The starting design was a nanobody set against a helical face of a phasin protein from Insolitispirillum peregrinum. Nothing was tested in the laboratory: all structures and effects on binding were computed. Residues are numbered sequentially along each chain, not by an antibody scheme.

Target: MSDIDLQDLSKAELIALIQRNIPFFRPTHLLEVRINTLERKATAAFDAYVCASKRSRDAAQPLQQAWAAFRSEGSPAALETATKKQLEWDTAHTEANKHYAQYTRLENAAHQLRTKLLTL

Starting nanobody: QVQLVESGGGLVQAGGSLRLSCAASGRSLRHYSVAWFRQAPGKEREFVAAVLVDGSIYYADSVKGRFTISRDNAKNTVFLQMNSLKPEDTAVYYCAAKQYNDDNLSESSFDYWGQGTQVTVSS

The predicted pose of the binder on its target:
Amino acid sequence: MSDIDLQDLSKAELIALIQRNIPFFRPTHLLEVRINTLERKATAAFDAYVCASKRSRDAAQPLQQAWAAFRSEGSPAALETATKKQLEWDTAHTEANKHYAQYTRLENAAHQLRTKLLTL
Amino acid sequence: QVQLVESGGGLVQAGGSLRLSCAASGRSLRHYSVAWFRQAPGKEREFVAAVLVDGSIYYADSVKGRFTISRDNAKNTVFLQMNSLKPEDTAVYYCAAKQYNDDNLSESSFDYWGQGTQVTVSS
Repeated sequence: MSDIDLQDLSKAELIALIQRNIPFFRPTHLLEVRINTLERKATAAFDAYVCASKRSRDAAQPLQQAWAAFRSEGSPAALETATKKQLEWDTAHTEANKHYAQYTRLENAAHQLRTKLLTL
Repeated sequence: QVQLVESGGGLVQAGGSLRLSCAASGRSLRHYSVAWFRQAPGKEREFVAAVLVDGSIYYADSVKGRFTISRDNAKNTVFLQMNSLKPEDTAVYYCAAKQYNDDNLSESSFDYWGQGTQVTVSS
């Protein structure tokens, strides 16, 4: 069955197509679709975590250097620079934590469904 | 939650090569930083090599140029190719994993450990 454009079908035709094909849909197919959706979203969250955590890691040495300069100079300009670098690190770190938490929720949900699928 | 099993150890002559495998089950290694550690008899466990989740790779100075760590996500396995082996490379080799993307390579930063595989290099 190739090249059917579902957008060209009326509502009644779509319902009939679905009804004619109901015997070929299995409960495990819907569960597999849900699992695959969760895993794709988890991978996206993990990739975002890797990006944000690399920003945080790359910012660590400049942040350390900025605070060392402030401790040595004590100037308002050195404080402003250190504070800005601290905010940059904090922002990336917080974003990384949020993405990791999202990844964990999605991965655990997918894992639970895969365990259920194996028992069916 | 991830379980690690090392394999590929054995007896080899000095100058020889071995390839160690760290196979994972339970979870995908794609989302883990993985390291190899080793412990010779009577010595403390020491870092050998790591591949982080972001692809960064680290080696102990004593193995640079001789050992290569690699990741094969399709096989859910991390490999350690050991070339130009020396008697001082004799140890039990352990695979370790953590989920965090940081460059702390101390053994205490790794949460999951395999049981180890023996590598013996004869002179």

In CDR1, binder R27 and R30 formed salt bridges with target E107 and D47, respectively, while binder H31 lay against target F46 and Y103. In CDR2, binder V53 also met target F46, and binder D54 paired with target R57. In CDR3, binder Y100 rested on the target's own Y100, binder N101 hydrogen-bonded to target Y49, S53 and R57, and binder D103 leaned on that same arginine. This design was the first reference.

## Step 1: Position 53

The swap V53->P was predicted to be beneficial and became the reference. Proline kept valine's contact with target F46, although binder N101 lost a hydrogen bond to target R57. The contacts did not explain the gain; proline may have stiffened CDR2 in a suitable shape.

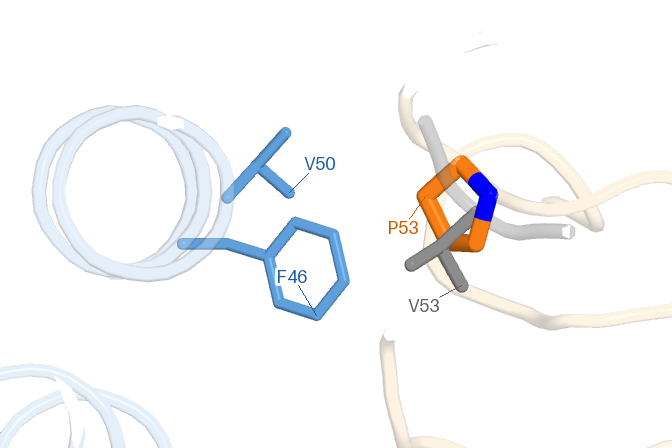
V53->P is shown with the old side chain in gray, the new one in orange, and target F46 and V50 in blue. Each close-up shows one of several predicted models, with close polar atoms joined by dashes; the text goes by what most predictions agree on, which may be fewer bonds.

## Step 2: Positions 52, 99 and 101

With L52->D, Q99->V and N101->V, predicted affinity fell sharply. Binder L52 had only grazed target R57, but binder Q99 had hydrogen-bonded to target Y103, and binder N101 to target S53. Valine side chains cannot make these bonds, a possible cause, though the variant could not be placed reliably.

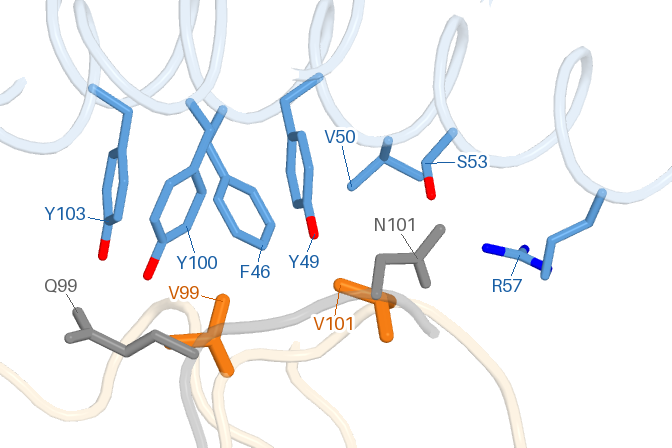
N101->V and Q99->V are shown with target Y49, S53, R57 and Y103.

## Step 3: Positions 27, 58 and 101

Combining R27->Y, Y58->F and N101->R gave a far poorer predicted binder, with no dependable pose. The swaps removed the charge that paired with target E107 and put a long side chain where asparagine had fitted against target Y49 and V50. Either could have hurt, as could losing the hydroxyl of binder Y58.

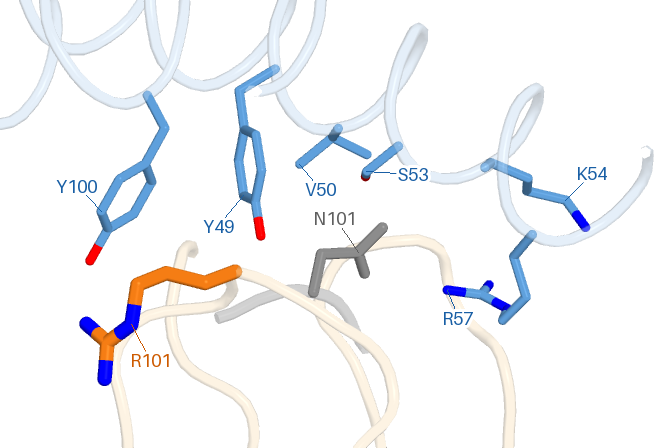
N101->R is overlaid on the earlier pose, near target Y49, V50, S53 and R57.

## Step 4: Positions 30, 54 and 100

Predicted binding was much weaker after R30->G, D54->E and Y100->D. The old residues had supplied salt bridges to target D47 and R57 and packing against target Y100. No trustworthy pose emerged, perhaps because all three loops were disturbed at once.

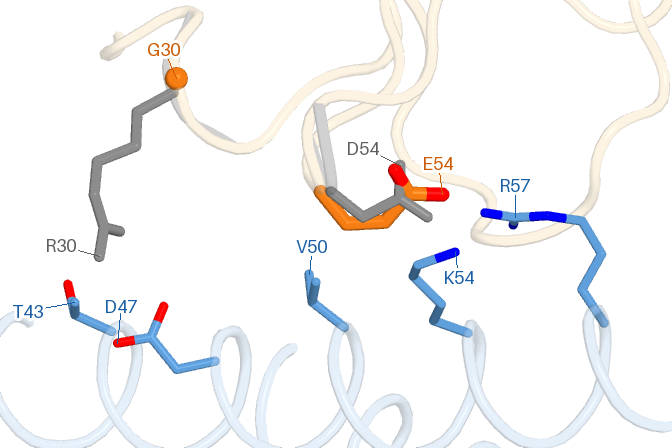
D54->E and R30->G are overlaid on the earlier pose, with target D47, K54 and R57.

## Step 5: Position 101

On its own, N101->L was predicted to be strongly deleterious. Asparagine had combined backbone hydrogen bonds to target Y49 and R57 with a side-chain bond to target S53. Leucine, similar in size but nonpolar, gave no reliable pose, suggesting that this site needed the polar amide.

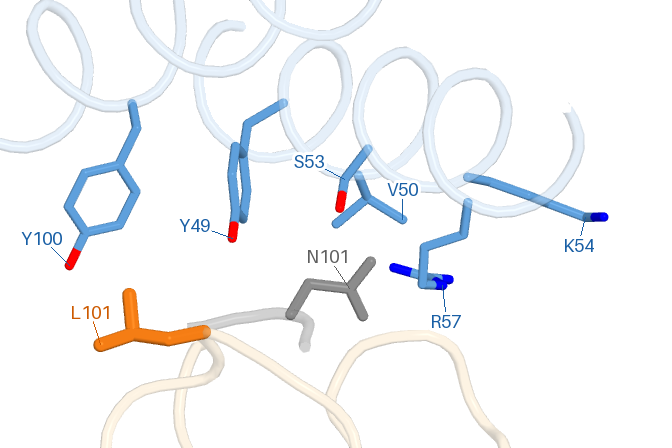
N101->L is shown among target Y49, V50, S53 and R57.

## Step 6: Position 100

The swap Y100->W lowered predicted affinity steeply. The binder's tyrosine had lain against target Y100, whereas the tryptophan variant had no convincing placement. Its larger ring system may not have fitted.

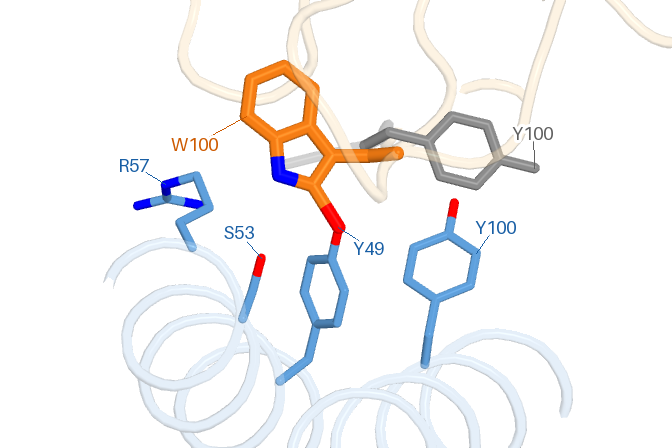
Binder Y100->W is shown with target Y49, S53, R57 and Y100.

## Step 7: Position 58

Y58->I produced a much poorer predicted binder, whose pose was uncertain. Tyrosine had only brushed target R57, so the contacts did not account for so large a loss. The ring may have supported the binder's own loops.

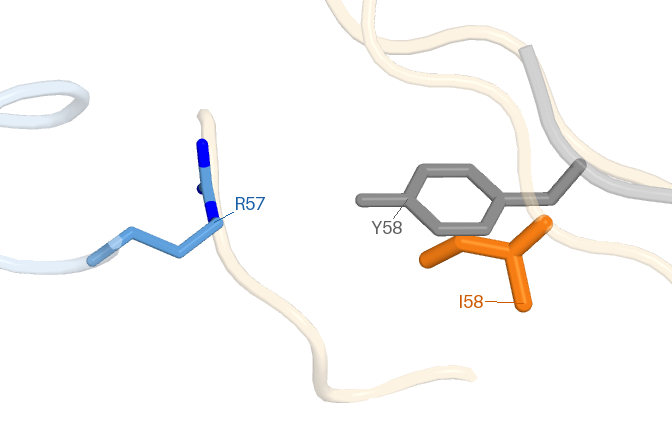
Y58->I is shown beside target R57.

## Step 8: Position 100

Y100->H was predicted to be about neutral, and the reference still carried only V53->P. Histidine rested on target Y100 as tyrosine had, suggesting that a smaller ring sufficed and the hydroxyl was dispensable.

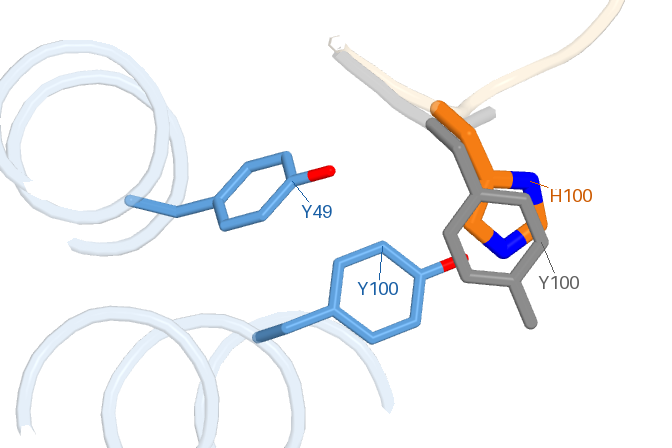
Binder Y100->H is shown with target Y49 and Y100.

## Step 9: Positions 27, 54 and 103

Together, R27->Y, D54->W and D103->R weakened predicted binding greatly and left no credible pose. They removed the charged partners of target E107 and R57 and added a positive charge near the latter. Poorer charge matching was a plausible cause, though no swap was isolated.

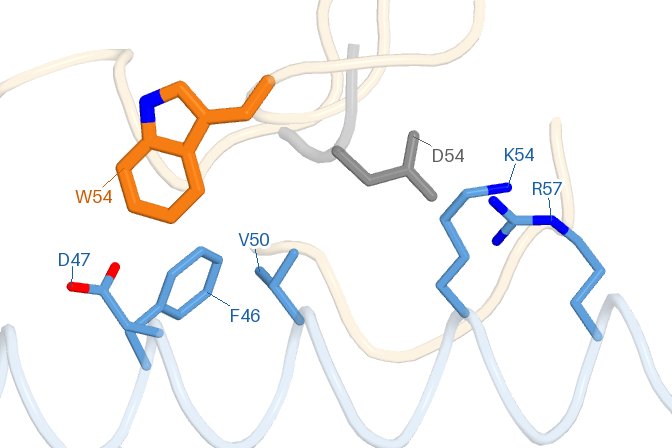
D54->W is overlaid on the earlier pose, near target V50, K54 and R57.

## Step 10: Position 56

Predicted affinity rose with S56->D, which joined the reference. Serine had hydrogen-bonded to target R57; aspartate formed salt bridges with both target K54 and R57. Binder Q99 also gained a backbone hydrogen bond to target Y100. These gains apparently outweighed any repulsion from nearby target D58.

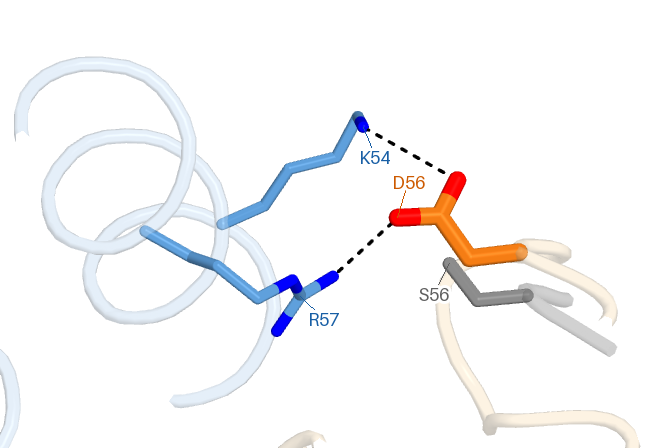
S56->D is shown with target K54 and R57.

## Step 11: Positions 99, 100 and 103

The set Q99->P, Y100->I and D103->E was predicted to be highly deleterious. The replaced CDR3 residues had touched target Y103, Y100 and R57. Without a dependable new pose, the contacts could not show which swap was responsible.

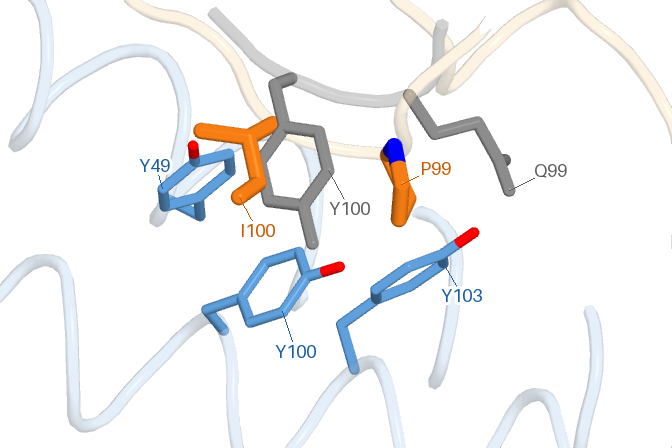
Binder Q99->P and Y100->I are shown with target Y49, Y100 and Y103.

## Step 12: Positions 30, 58 and 99

R30->L, Y58->W and Q99->L made predicted binding far weaker, with the pose unresolved. The leucines could reproduce neither the salt bridge to target D47 nor the hydrogen bond to target Y103, and tryptophan added bulk near target R57. Any of these might have contributed.

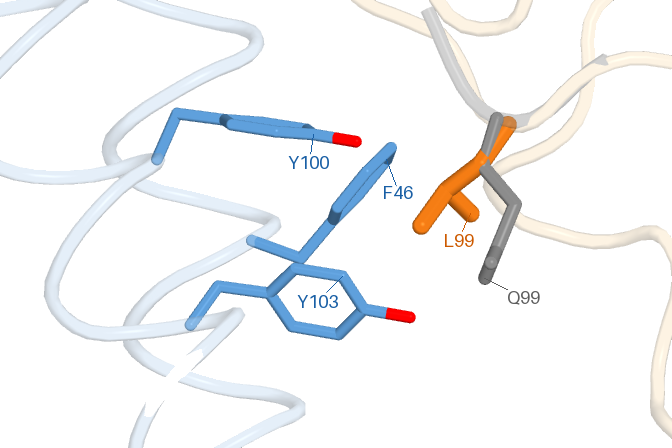
Q99->L is overlaid on the earlier pose, with target F46, Y100 and Y103.

## Step 13: Positions 31, 99 and 100

H31->F, Q99->P and Y100->L yielded a better predicted binder, and all three entered the reference. Phenylalanine lay against target T43 and F46 as histidine had, perhaps suiting that surface by being less polar. Proline kept the backbone hydrogen bond to target Y100 but lost the bond to target Y103, while leucine took over the packing on target Y100.

No single swap could be credited. However, Q99->P had also appeared in step 11, so that loss probably involved the accompanying isoleucine or glutamate, or their combination with proline.

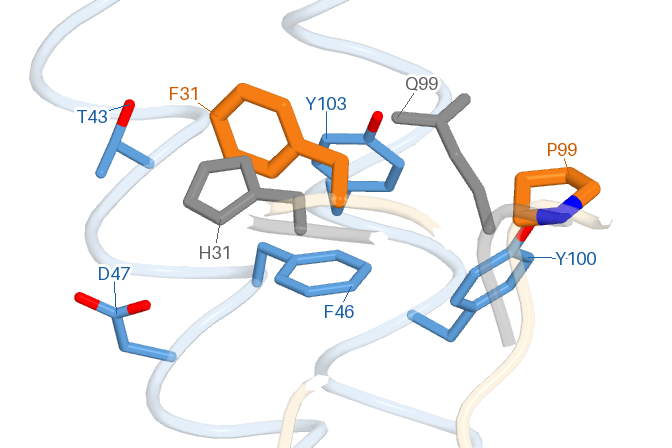
H31->F and Q99->P are shown with target T43, F46, Y100 and Y103.

## Step 14: Position 101

Predicted affinity dropped heavily with N101->V, and no reliable pose remained. Like leucine, valine offered nonpolar surface for target Y49 and V50 but no side-chain hydrogen bond for target S53. Its branching may also have disturbed the loop's backbone.

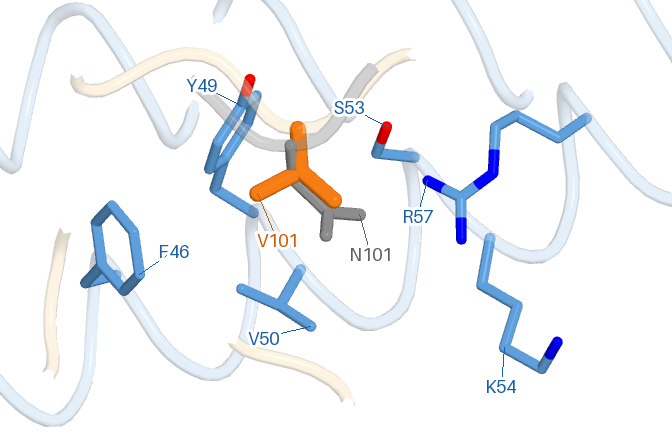
N101->V is shown among target Y49, V50, S53 and R57.

## Step 15: Position 100

L100->W was predicted to be severely deleterious. Leucine's contact with target Y100 gave way to an uncertain placement. As in step 6, excess bulk was a likely reason, since tyrosine, histidine and leucine had all been accommodated.

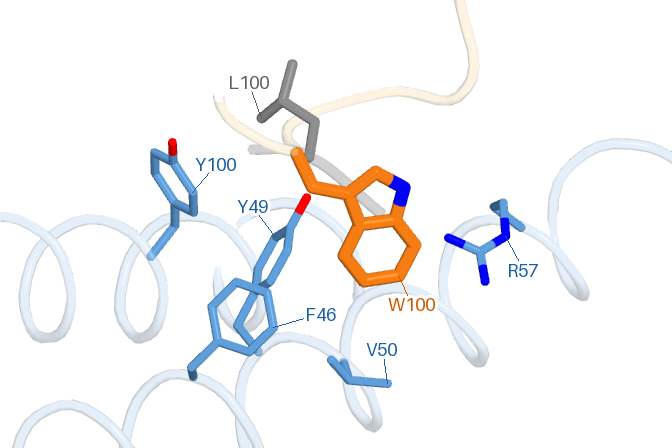
L100->W is shown with target F46, Y49 and Y100.

## Step 16: Positions 100, 101 and 103

With L100->E, N101->H and D103->L, the design was a far poorer predicted binder and lacked a convincing pose. The swaps put a charge at the packing site on target Y100, replaced the amide bonded to target S53, and removed an acid beside target R57. Their effects could not be separated.

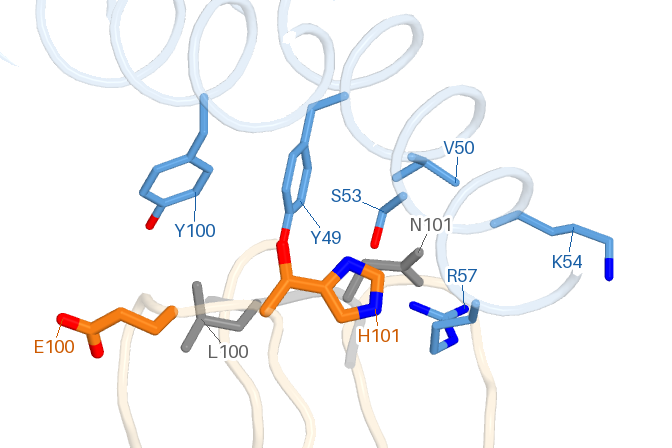
N101->H and L100->E are shown with target Y49, S53, R57 and Y100.

## Step 17: Positions 27, 57 and 109

Predicted binding was stronger with R27->H, I57->T and S109->E, and all were kept. Histidine made a hydrogen bond to target E107 in place of arginine's salt bridge, and binder F31 gained contact with target Y103. Binder positions 57 and 109 had no steady target contact before or after. CDR1 may have settled more snugly, but indirect effects of the other two swaps remained possible.

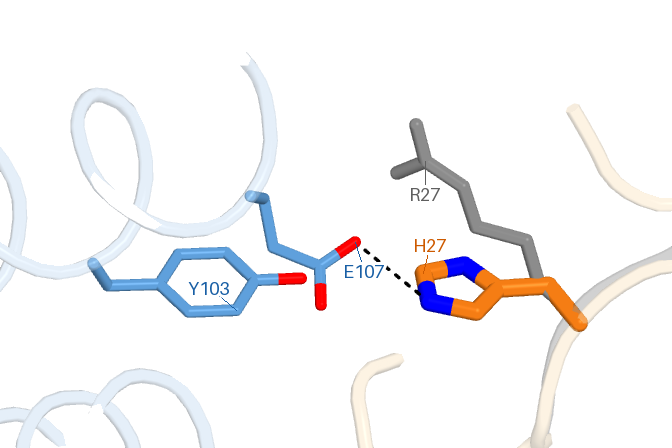
R27->H is shown with target Y103 and E107.

## The final design and what the predictions favored

The design from step 17 was the best overall and a far better predicted binder than the start. It carried R27->H, H31->F, V53->P, S56->D, I57->T, Q99->P, Y100->L and S109->E.

Final nanobody: QVQLVESGGGLVQAGGSLRLSCAASGHSLRFYSVAWFRQAPGKEREFVAAVLPDGDTYYADSVKGRFTISRDNAKNTVFLQMNSLKPEDTAVYYCAAKPLNDDNLSESEFDYWGQGTQVTVSS

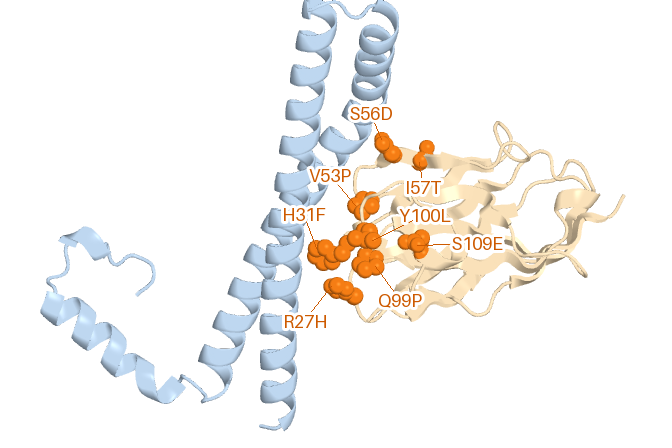
The final complex is shown with the target in pale blue, the binder in pale orange, and side chains that differ from the start as orange spheres.

The predictions favored aspartates at binder positions 54 and 56, facing target K54 and R57, and nonpolar packing on target F46 from binder F31 and P53. Of the retained swaps, only V53->P and S56->D were shown to help on their own. Binder R30, paired with target D47, and binder D103, against target R57, seemed worth keeping, although they were only changed alongside other residues. At binder position 27, a hydrogen-bonding partner for target E107 appeared sufficient.

In CDR3, the predictions favored asparagine at binder position 101, engaging target Y49, V50, S53 and R57, and an uncharged side chain such as leucine, histidine or tyrosine at position 100. Proline at binder position 99 preserved the backbone bond to target Y100. Binder Y58, which ended up hydrogen-bonded to target R57, was best left alone. The clearest things to avoid were aliphatic residues at binder position 101, tryptophan at 100 and isoleucine at 58, each of which sharply weakened predicted binding by itself.